User: The target is a bacterial TrkA family potassium uptake protein, possibly just one domain of it: MKTIAVIGISGFGMHLCKFLSKQGVQVLAMDINEERVDLVKPYVHRAVICDATRRMSLVDHELELFDGVVVSLGERIDTSVLVTLYLKQLGVKMIVAKATSPDHEEILMNIGATRVVSPEKEMARTLAHQLGSRNLLQYVQLDAEYSVIELPPPAAWLGKSMGEIQVRRSWSVQVLLIHHHTDPGKTIIPDGDHRFTTDDRLVVIGREPALNRLKAAT
The starting minibinder is: SNEDDIRIIVEGLTEEQFIDVSFALNMAGELAKMDLDAYLVGIEDGKFSLEIILRDKKLSAKELKQLIENVLDFLGIDVDDVIITVAGDDDDQ

The two are predicted to dock like this:
Amino acid sequence: MKTIAVIGISGFGMHLCKFLSKQGVQVLAMDINEERVDLVKPYVHRAVICDATRRMSLVDHELELFDGVVVSLGERIDTSVLVTLYLKQLGVKMIVAKATSPDHEEILMNIGATRVVSPEKEMARTLAHQLGSRNLLQYVQLDAEYSVIELPPPAAWLGKSMGEIQVRRSWSVQVLLIHHHTDPGKTIIPDGDHRFTTDDRLVVIGREPALNRLKAAT
Amino acid sequence: SNEDDIRIIVEGLTEEQFIDVSFALNMAGELAKMDLDAYLVGIEDGKFSLEIILRDKKLSAKELKQLIENVLDFLGIDVDDVIITVAGDDDDQ
């Protein structure tokens, strides 16, 4: 029978308590705010009002005997780091900590968190994916090695085929799609025989230097 | 409608490959004004599965598969290392 303590019972912490309890996990919920403790109490094995920044409060609950402890305090970096450090010093075997930035994540790992999660980033990525590619665009472009852009063909490409230009070999990009601004319902996957026209709108994948060269030629 | 949707599943991607392929496909759909979504549908043994749904029939299933393969090729992903399945009718028996 698995036992998990969750420290910090807002947003992510509240939902985690409910989901773990539905899976038959015995949950200890801990928060300094009495109202949050009252809200979670019906869903968990035990809920306590606790200032986790006080080491003795953590000692009194024997958290080292739990299968894991989740620190969901990432909104306050100082509090999050302090509580994680105390749990490590107490000998807690599995410490899962919430981070709000890459620097926060690195600190938590260095002081002894077993695993660090970034739930808001992960939820935003998932939600953007479900709501539409438009929202996902800005997220993935920050992390991606490649970019995808739309542009008209360079003037030097007009009337020539992809094969004659050697787009992939000479420009280090790939034309994924062609659509037309005068007939937006017409979309094709070009092959080497496609001849570029002024009506073509190219969707092109490439690395930033290759895409920058292509933009400059357009 | 859901009956008209073209669905293709790509299985066997690493996490990094999934991020790059899904980004490229969602961007391409957005820029070409296609009703295309590419999203996570499973993780098994550290391998990611991506579903691509095209809802507006601007590409045939064959053309959508070719788009996916072109993205894989550009990203250096060997198509023989993944499983690509066109979903959704009796012809796939």
């Amino acid at each position: 029978m698995k036992t998990i303590a969750v420290i910090g019972i807002s947003g992510f912490g509240m939902h985690l308590c409910k989901f773990l309890s539905k899976q038959g996990v015995q949950v200890l919920a801990m928060d300094i705010n009495e109202e949050r403790v009252d809200l979670v109490k019906p869903y968990v094995h035990r809920a306590v009002i606790c200032d986790a920044t006080r080491r003795m409060s953590l000692v009194d609950h024997e958290l080292e005997l739990f299968d894991g402890v989740v620190v969901s305090l990432g909104e306050r970096i100082d509090t999050s780091v302090l509580v994680t450090l105390y749990l490590k010093q107490l000998g807690v075997k599995m410490i899962v900590a919430k981070a709000t930035s890459p620097d926060h994540e690195e600190i938590l790992m260095n002081i002894g968190a077993t695993r660090v999660v970034s739930p808001e980033k992960e939820m935003a990525r998932t939600l953007a994916h479900q709501l539409g590619s438009r929202n996902l665009l800005q997220y993935v472009q920050l992390d991606a090695e490649y970019s995808v852009i739309e542009l008209p063909p360079p003037a030097a490409w007009l009337g020539k085929s992809m094969g004659e230009i050697q787009v992939r070999r000479s420009w280090s990009v790939q034309v994924l799609l062609i659509h037309h601004h005068t007939d937006p319902g017409k979309t094709i996957i070009p092959d080497g025989d496609h001849r570029f026209t002024t009506d073509d709108r190219l969707v092109v994948i490439g690395r930033e230097p290759a895409l920058n060269r292509l933009k400059a030629a357009t | 409608s859901n009956e008209d949707d073209i669905r293709i599943i790509v299985e066997g991607l690493t996490e990094e490959q999934f991020i790059d392929v899904s980004f490229a496909l969602n961007m391409a759909g957005e820029l070409a004004k296609m009703d295309l979504d590419a999203y996570l549908v499973g993780i098994e043994d550290g391998k990611f599965s991506l579903e691509i749904i095209l809802r507006d029939k601007k590409l045939s299933a064959k053309e959508l598969k070719q788009l996916i393969e072109n993205v894989l090729d550009f990203l250096g992903i060997d198509v023989d290392d993944v499983i690509i399945t066109v979903a959704g009718d009796d012809d796939d028996q």
Where does it sit?

Expert: Mainly on the target's strands. Binder helix 1 lies against target Q141, V148 and V203, while helix 2 covers Y146, L176 and I189 and forms a salt bridge with R168. All structures and outcomes here are computed, not measured.

User: What does the first trial, F23L/A32Q/V71A, do?

Expert: Predicted binding is sharply reduced, and no reliable pose emerges. In the starting binder, F23 rests on target Q141, A32 on H179 and V71 on L176. Shrinking two hydrophobic side chains while enlarging the alanine could spoil the fit, but their effects cannot be separated.

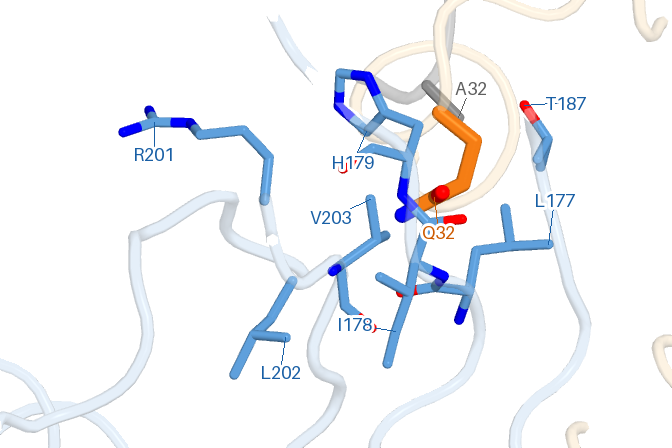
A32Q near target L177, H179 and T187, with the variant laid onto the earlier pose; old side chains are gray, new ones orange and target residues blue. Throughout, dashed lines are the polar contacts of just the one model drawn; the text goes by what most predictions agree on, which may be fewer bonds.

User: What about A28L/L36V/Y39K?

Expert: It underperforms badly in silico. Binder L28 presses on target L176 and L177, which alanine only grazes, K39 loses the tyrosine's contact with H129, and position 36 stays off the interface. The pose shifts, and binder L31 loses E150, V203 and its backbone hydrogen bond to H179. Crowding at 28 is one possible cause.

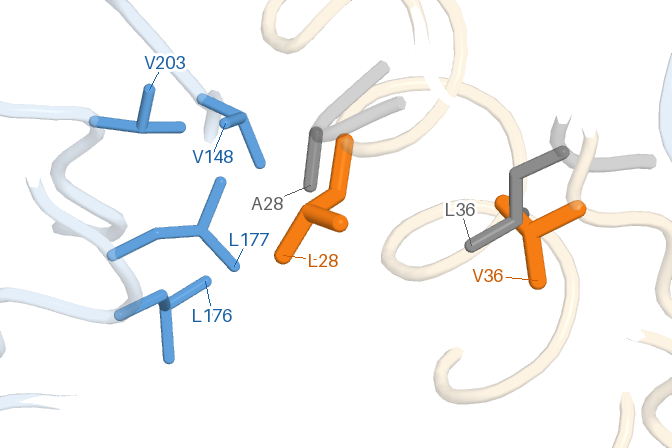
A28L/L36V, with target V148, L176, L177 and V203.

User: And N70Y?

Expert: Predicted affinity increases, making this the best design so far. The asparagine in helix 2 hardly reaches target Q174, L176 and I189. Tyrosine packs against them and hydrogen-bonds to the backbone of P190 as the pose adjusts. A large ring with a polar tip seems to suit this hydrophobic patch edged by accessible backbone.

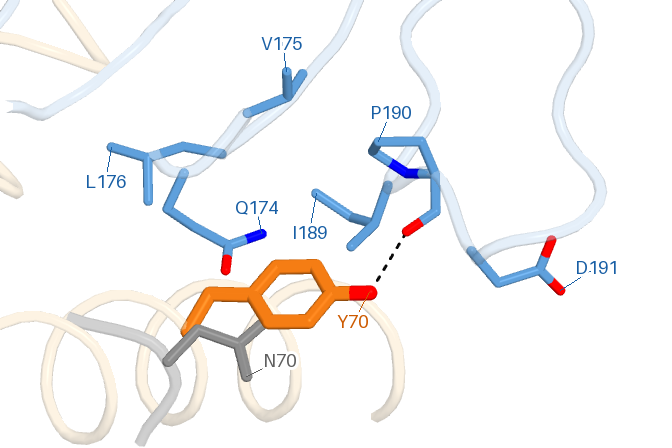
N70Y beside target Q174, L176, I189 and P190.

User: With Y70 in place, how does V71L fare?

Expert: It is predicted to bind worse. Leucine touches target L176 just as valine does, but the pose moves: binder Y70 loses L176 and L67 loses L177, despite new contacts with P190 and S172. The longer side chain may push its neighbors off the strand.

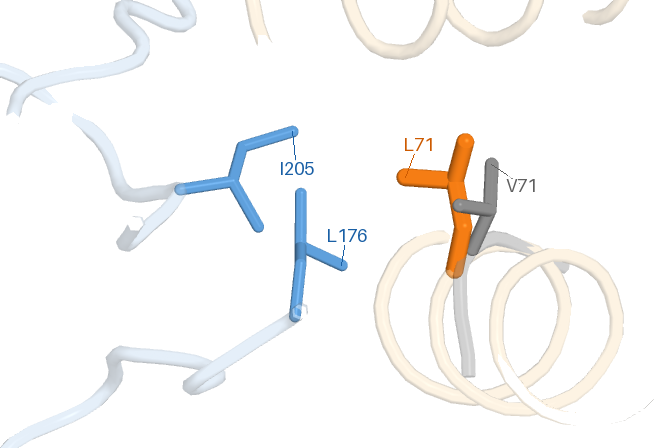
V71L with target L176 and I205.

User: What happens with D20L?

Expert: Predicted binding is unchanged, so the change is not kept. Leucine in helix 1 packs on target Y146, which aspartate only brushes, but the pose shifts and binder K58 loses its hydrogen bond to the P184 backbone. The added packing brings no net benefit.

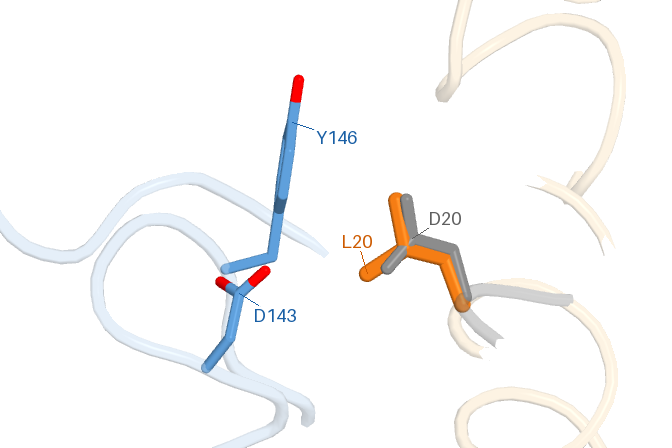
D20L near target D143 and Y146, with the old binder laid onto the new pose.

User: And D20N at the same position?

Expert: It performs about the same in silico, and D20 stays. Asparagine removes the charge and makes no lasting target contact, suggesting that the aspartate contributes little.

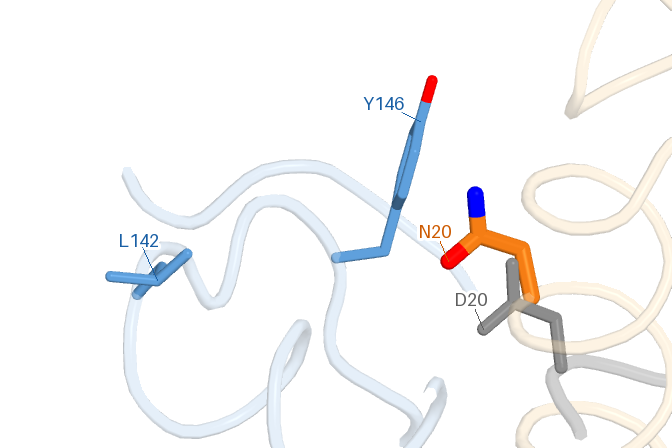
D20N with target L142 and Y146.

User: How does E15Y/Y70M/F74L do?

Expert: Predicted affinity decreases steeply, with no dependable pose. Binder E15 has no regular target contact, but Y70 covers target L176 and I189, and F74 lies against R168, Q174, I205 and G206. Losing both rings from helix 2 is the likely cause, though neither loss is tested alone.

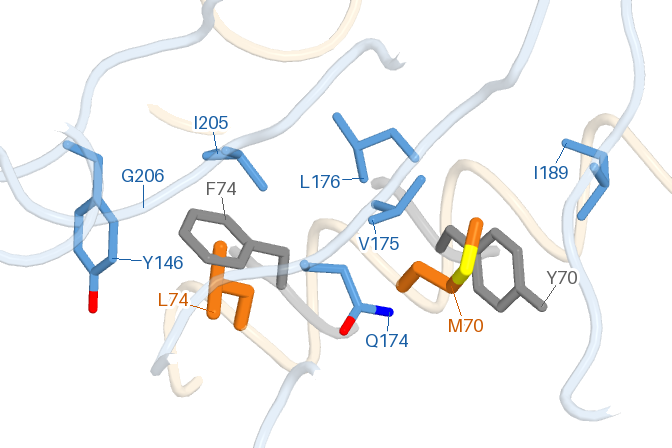
F74L and Y70M among target Y146, Q174, L176, I189 and I205.

User: What does K58D do?

Expert: Predicted binding stays level, and the lysine is retained. In this binder loop, K58 hydrogen-bonds to the backbone of target P184, whereas aspartate merely skims G185 and T187. That bond appears dispensable, as is plausible at a solvent-exposed edge.

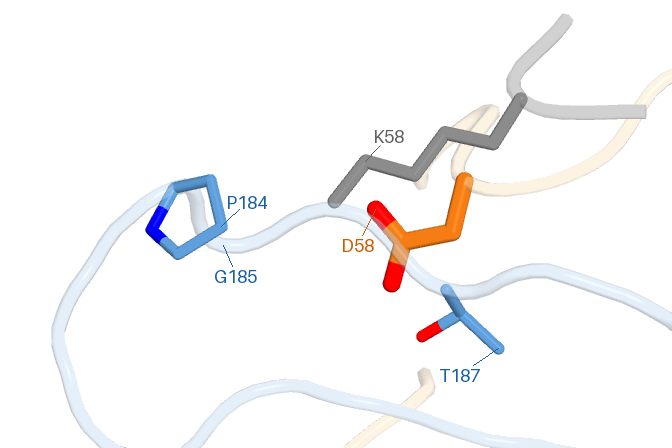
K58D near target P184, G185 and T187.

User: And A24L/L59F/Y70R?

Expert: It is predicted to bind far worse. Binder L24 gains packing on target Y146 and I205, and F59 adds I188, while the pose shifts. R70 still hydrogen-bonds to the P190 backbone and adds a backbone bond to Q174, but gives up L176 and I189. Polar bonds may be a poor substitute for the ring's packing, although added bulk at 24 or 59 could also be responsible.

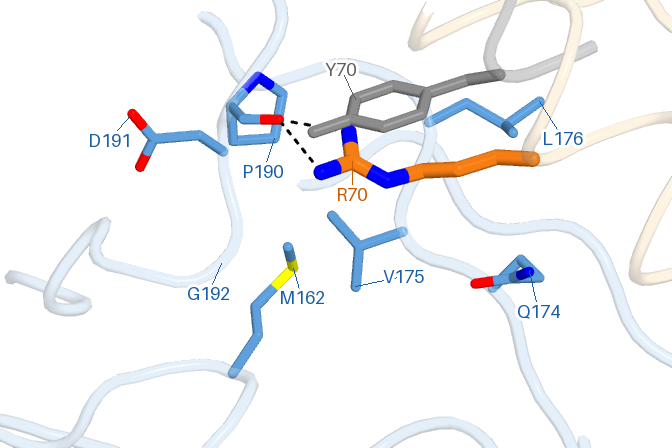
Y70R with target Q174, L176 and P190.

User: What comes of V21T/E44K?

Expert: Predicted binding is reduced. Neither binder position touches the target consistently, before or after, so the contacts do not explain it. A polar group in helix 1 or a reversed charge in strand 2 might affect the binder's own fold.

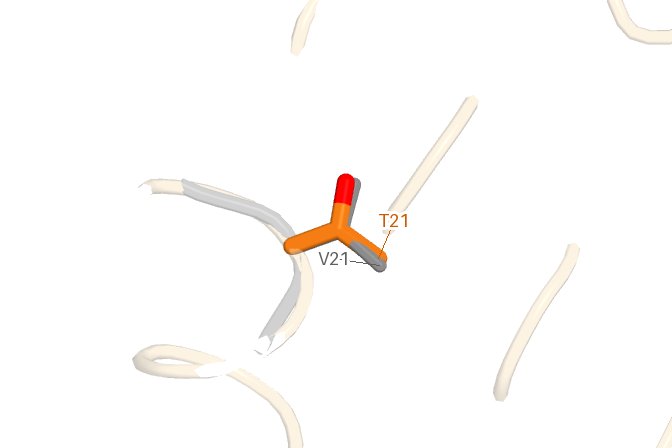
V21T, with the old binder laid onto the new pose and no target residue close enough to draw.

User: How about D20L/L31F?

Expert: It outperforms the N70Y design in silico and becomes the best design so far. Binder F31 keeps the leucine's contacts with target V148, I149 and V203, drops E150, and extends to Q138, Y139 and V140. L20 packs on D143 and Y146. In the shifted pose, binder F23 settles on V140 and L142, and M27 moves from V148 to V140. Since D20L alone is neutral, the broader ring at 31 probably drives the gain, though the two may cooperate.

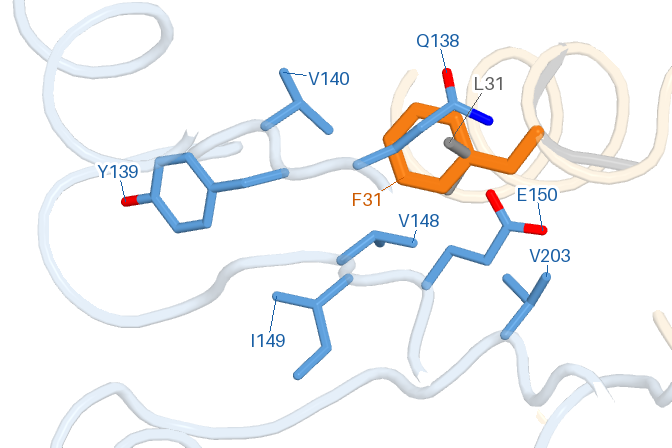
L31F among target Q138, Y139, V140, V148 and V203, with the old binder laid onto the new pose.

User: From there, what does E15K/F23L do?

Expert: Predicted affinity decreases greatly. Binder position 15 remains away from the target, while L23 loses the phenylalanine's packing on V140 and only just reaches L142. Leucine is probably too small to cover that hydrophobic pair, though the charge reversal could contribute.

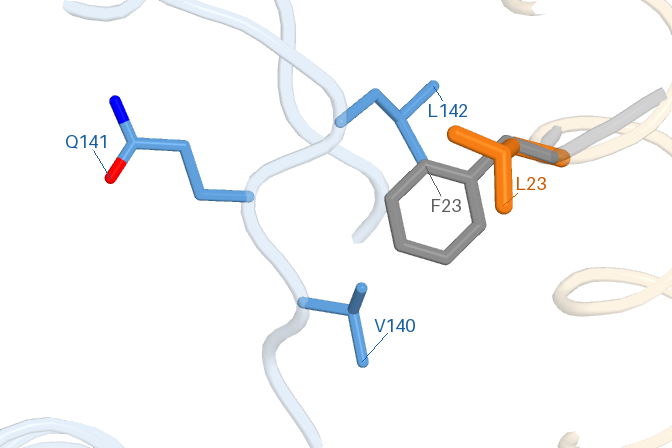
F23L beside target V140, Q141 and L142.

User: And M27L/E63Q?

Expert: The prediction shows no real difference in binding, so neither change carries forward. Binder L27 keeps target V140 and adds V148, while Q63 rests on I189 as glutamate does. The charge at 63 does not look essential.

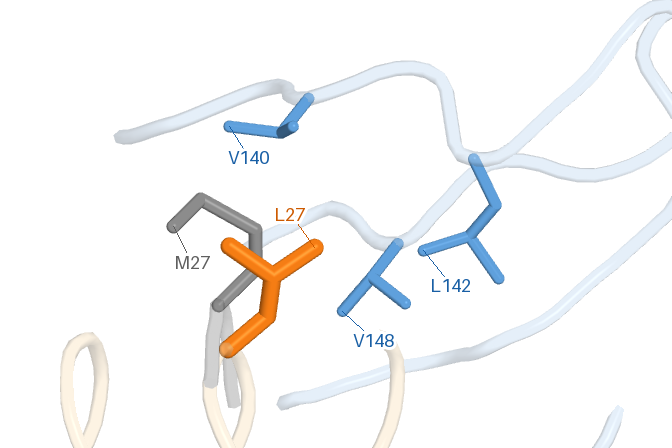
M27L with target V140, L142 and V148.

User: What about F31L/V71T/D73W?

Expert: It underperforms by a wide margin in silico. Binder L31 loses target Y139 and V140, despite contacting E150 and hydrogen-bonding to H179 through its backbone. The more polar T71 scarcely meets L176. W73 replaces the salt bridge to R168 with packing, and binder F74 loses that arginine. Any of these losses could matter.

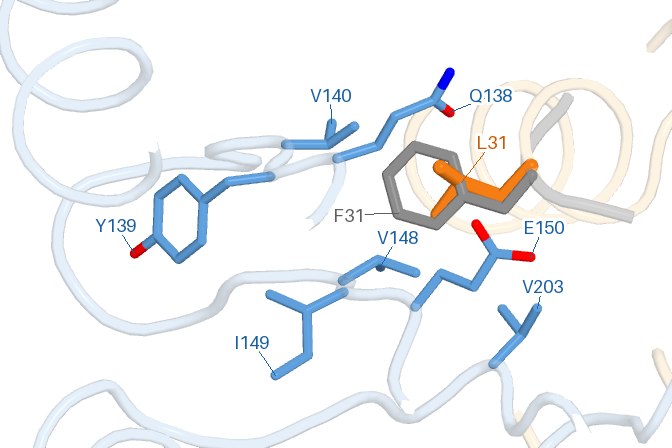
F31L among target Q138, Y139, V140, V148 and V203.

User: How does I19F/M27V/E63D fare?

Expert: Predicted binding is improved, and all three changes enter the best design so far. Binder V27 touches target V140 and V148, where methionine touches only V140. D63 stays on I189, which binder L67 now contacts too, and F19 loses the isoleucine's contact with R115. Shorter side chains at 27 and 63 may let the helices sit more snugly. Reaching V148 is unlikely to be the whole explanation, since L27 does so without a gain, and no single change can be credited.

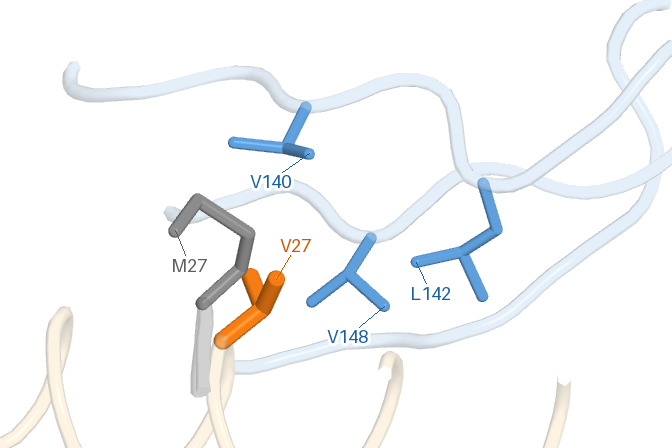
M27V with target V140, L142 and V148.

User: And F31Y?

Expert: It is predicted to bind much worse. Binder Y31 hydrogen-bonds to the backbone of target Q138 and, through its own backbone, to H179, but the pose shifts and the packing on Q138, Y139 and V140 disappears. The only chemical addition is a hydroxyl, which seems to force the ring out of its hydrophobic seat.

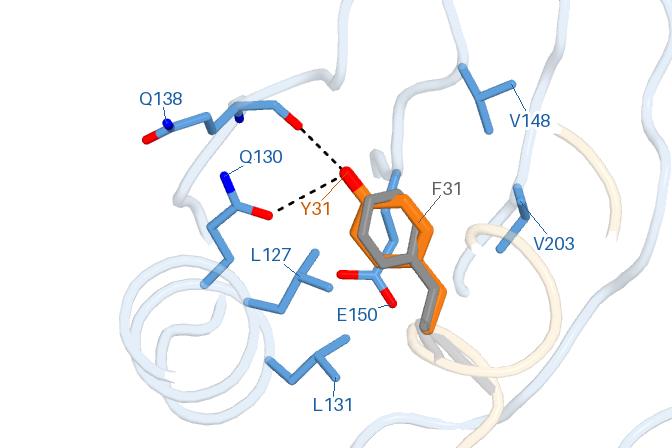
F31Y near target Q138, V148, E150 and V203, with the old binder laid onto the new pose.

User: Which design is best overall?

Expert: The one carrying I19F/D20L/M27V/L31F/E63D/N70Y, which has a confidently modelled interface and is predicted to bind far better than the start: SNEDDIRIIVEGLTEEQFFLVSFALNVAGEFAKMDLDAYLVGIEDGKFSLEIILRDKKLSAKDLKQLIEYVLDFLGIDVDDVIITVAGDDDDQ

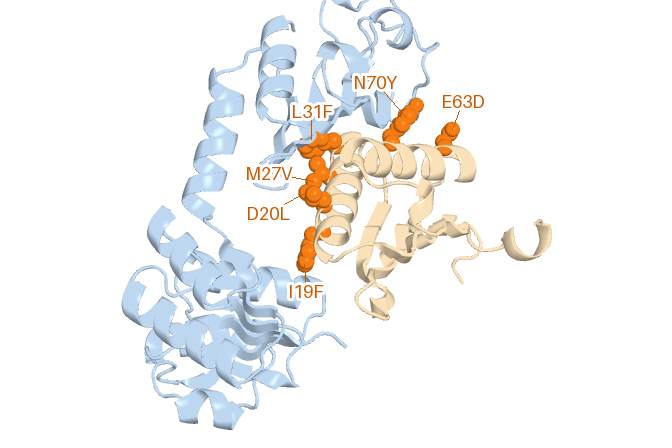
The final complex, with the target pale blue, the binder pale orange and side chains that differ from the start as orange spheres.

User: What does this target want from a binder?

Expert: The predictions favor aromatic rings on two helices, laid over the hydrophobic side chains of the target's strands. On binder helix 1, they favor phenylalanine at 31, against target V140, V148 and V203, and probably at 23, against V140 and L142. Between them, position 27 accommodates several aliphatic side chains, with valine in the best design.

On helix 2, they favor tyrosine at 70, which covers target L176 and I189 while bonding to the P190 backbone, and valine at 71 against L176. Binder F74, beside target Y146 and I205, and D73, paired with R168, look worth keeping, though they are only altered alongside other changes. Binder positions 20, 58 and 63 appear more tolerant.

The clearest things to avoid are a hydroxyl on the ring at 31 and the longer leucine at 71. Replacing the rings at 23, 70 or 74, or enlarging the alanines at 24, 28 or 32, also looks risky, on the weaker evidence of combined changes. In these predictions, extra hydrogen bonds do not make up for lost hydrophobic packing.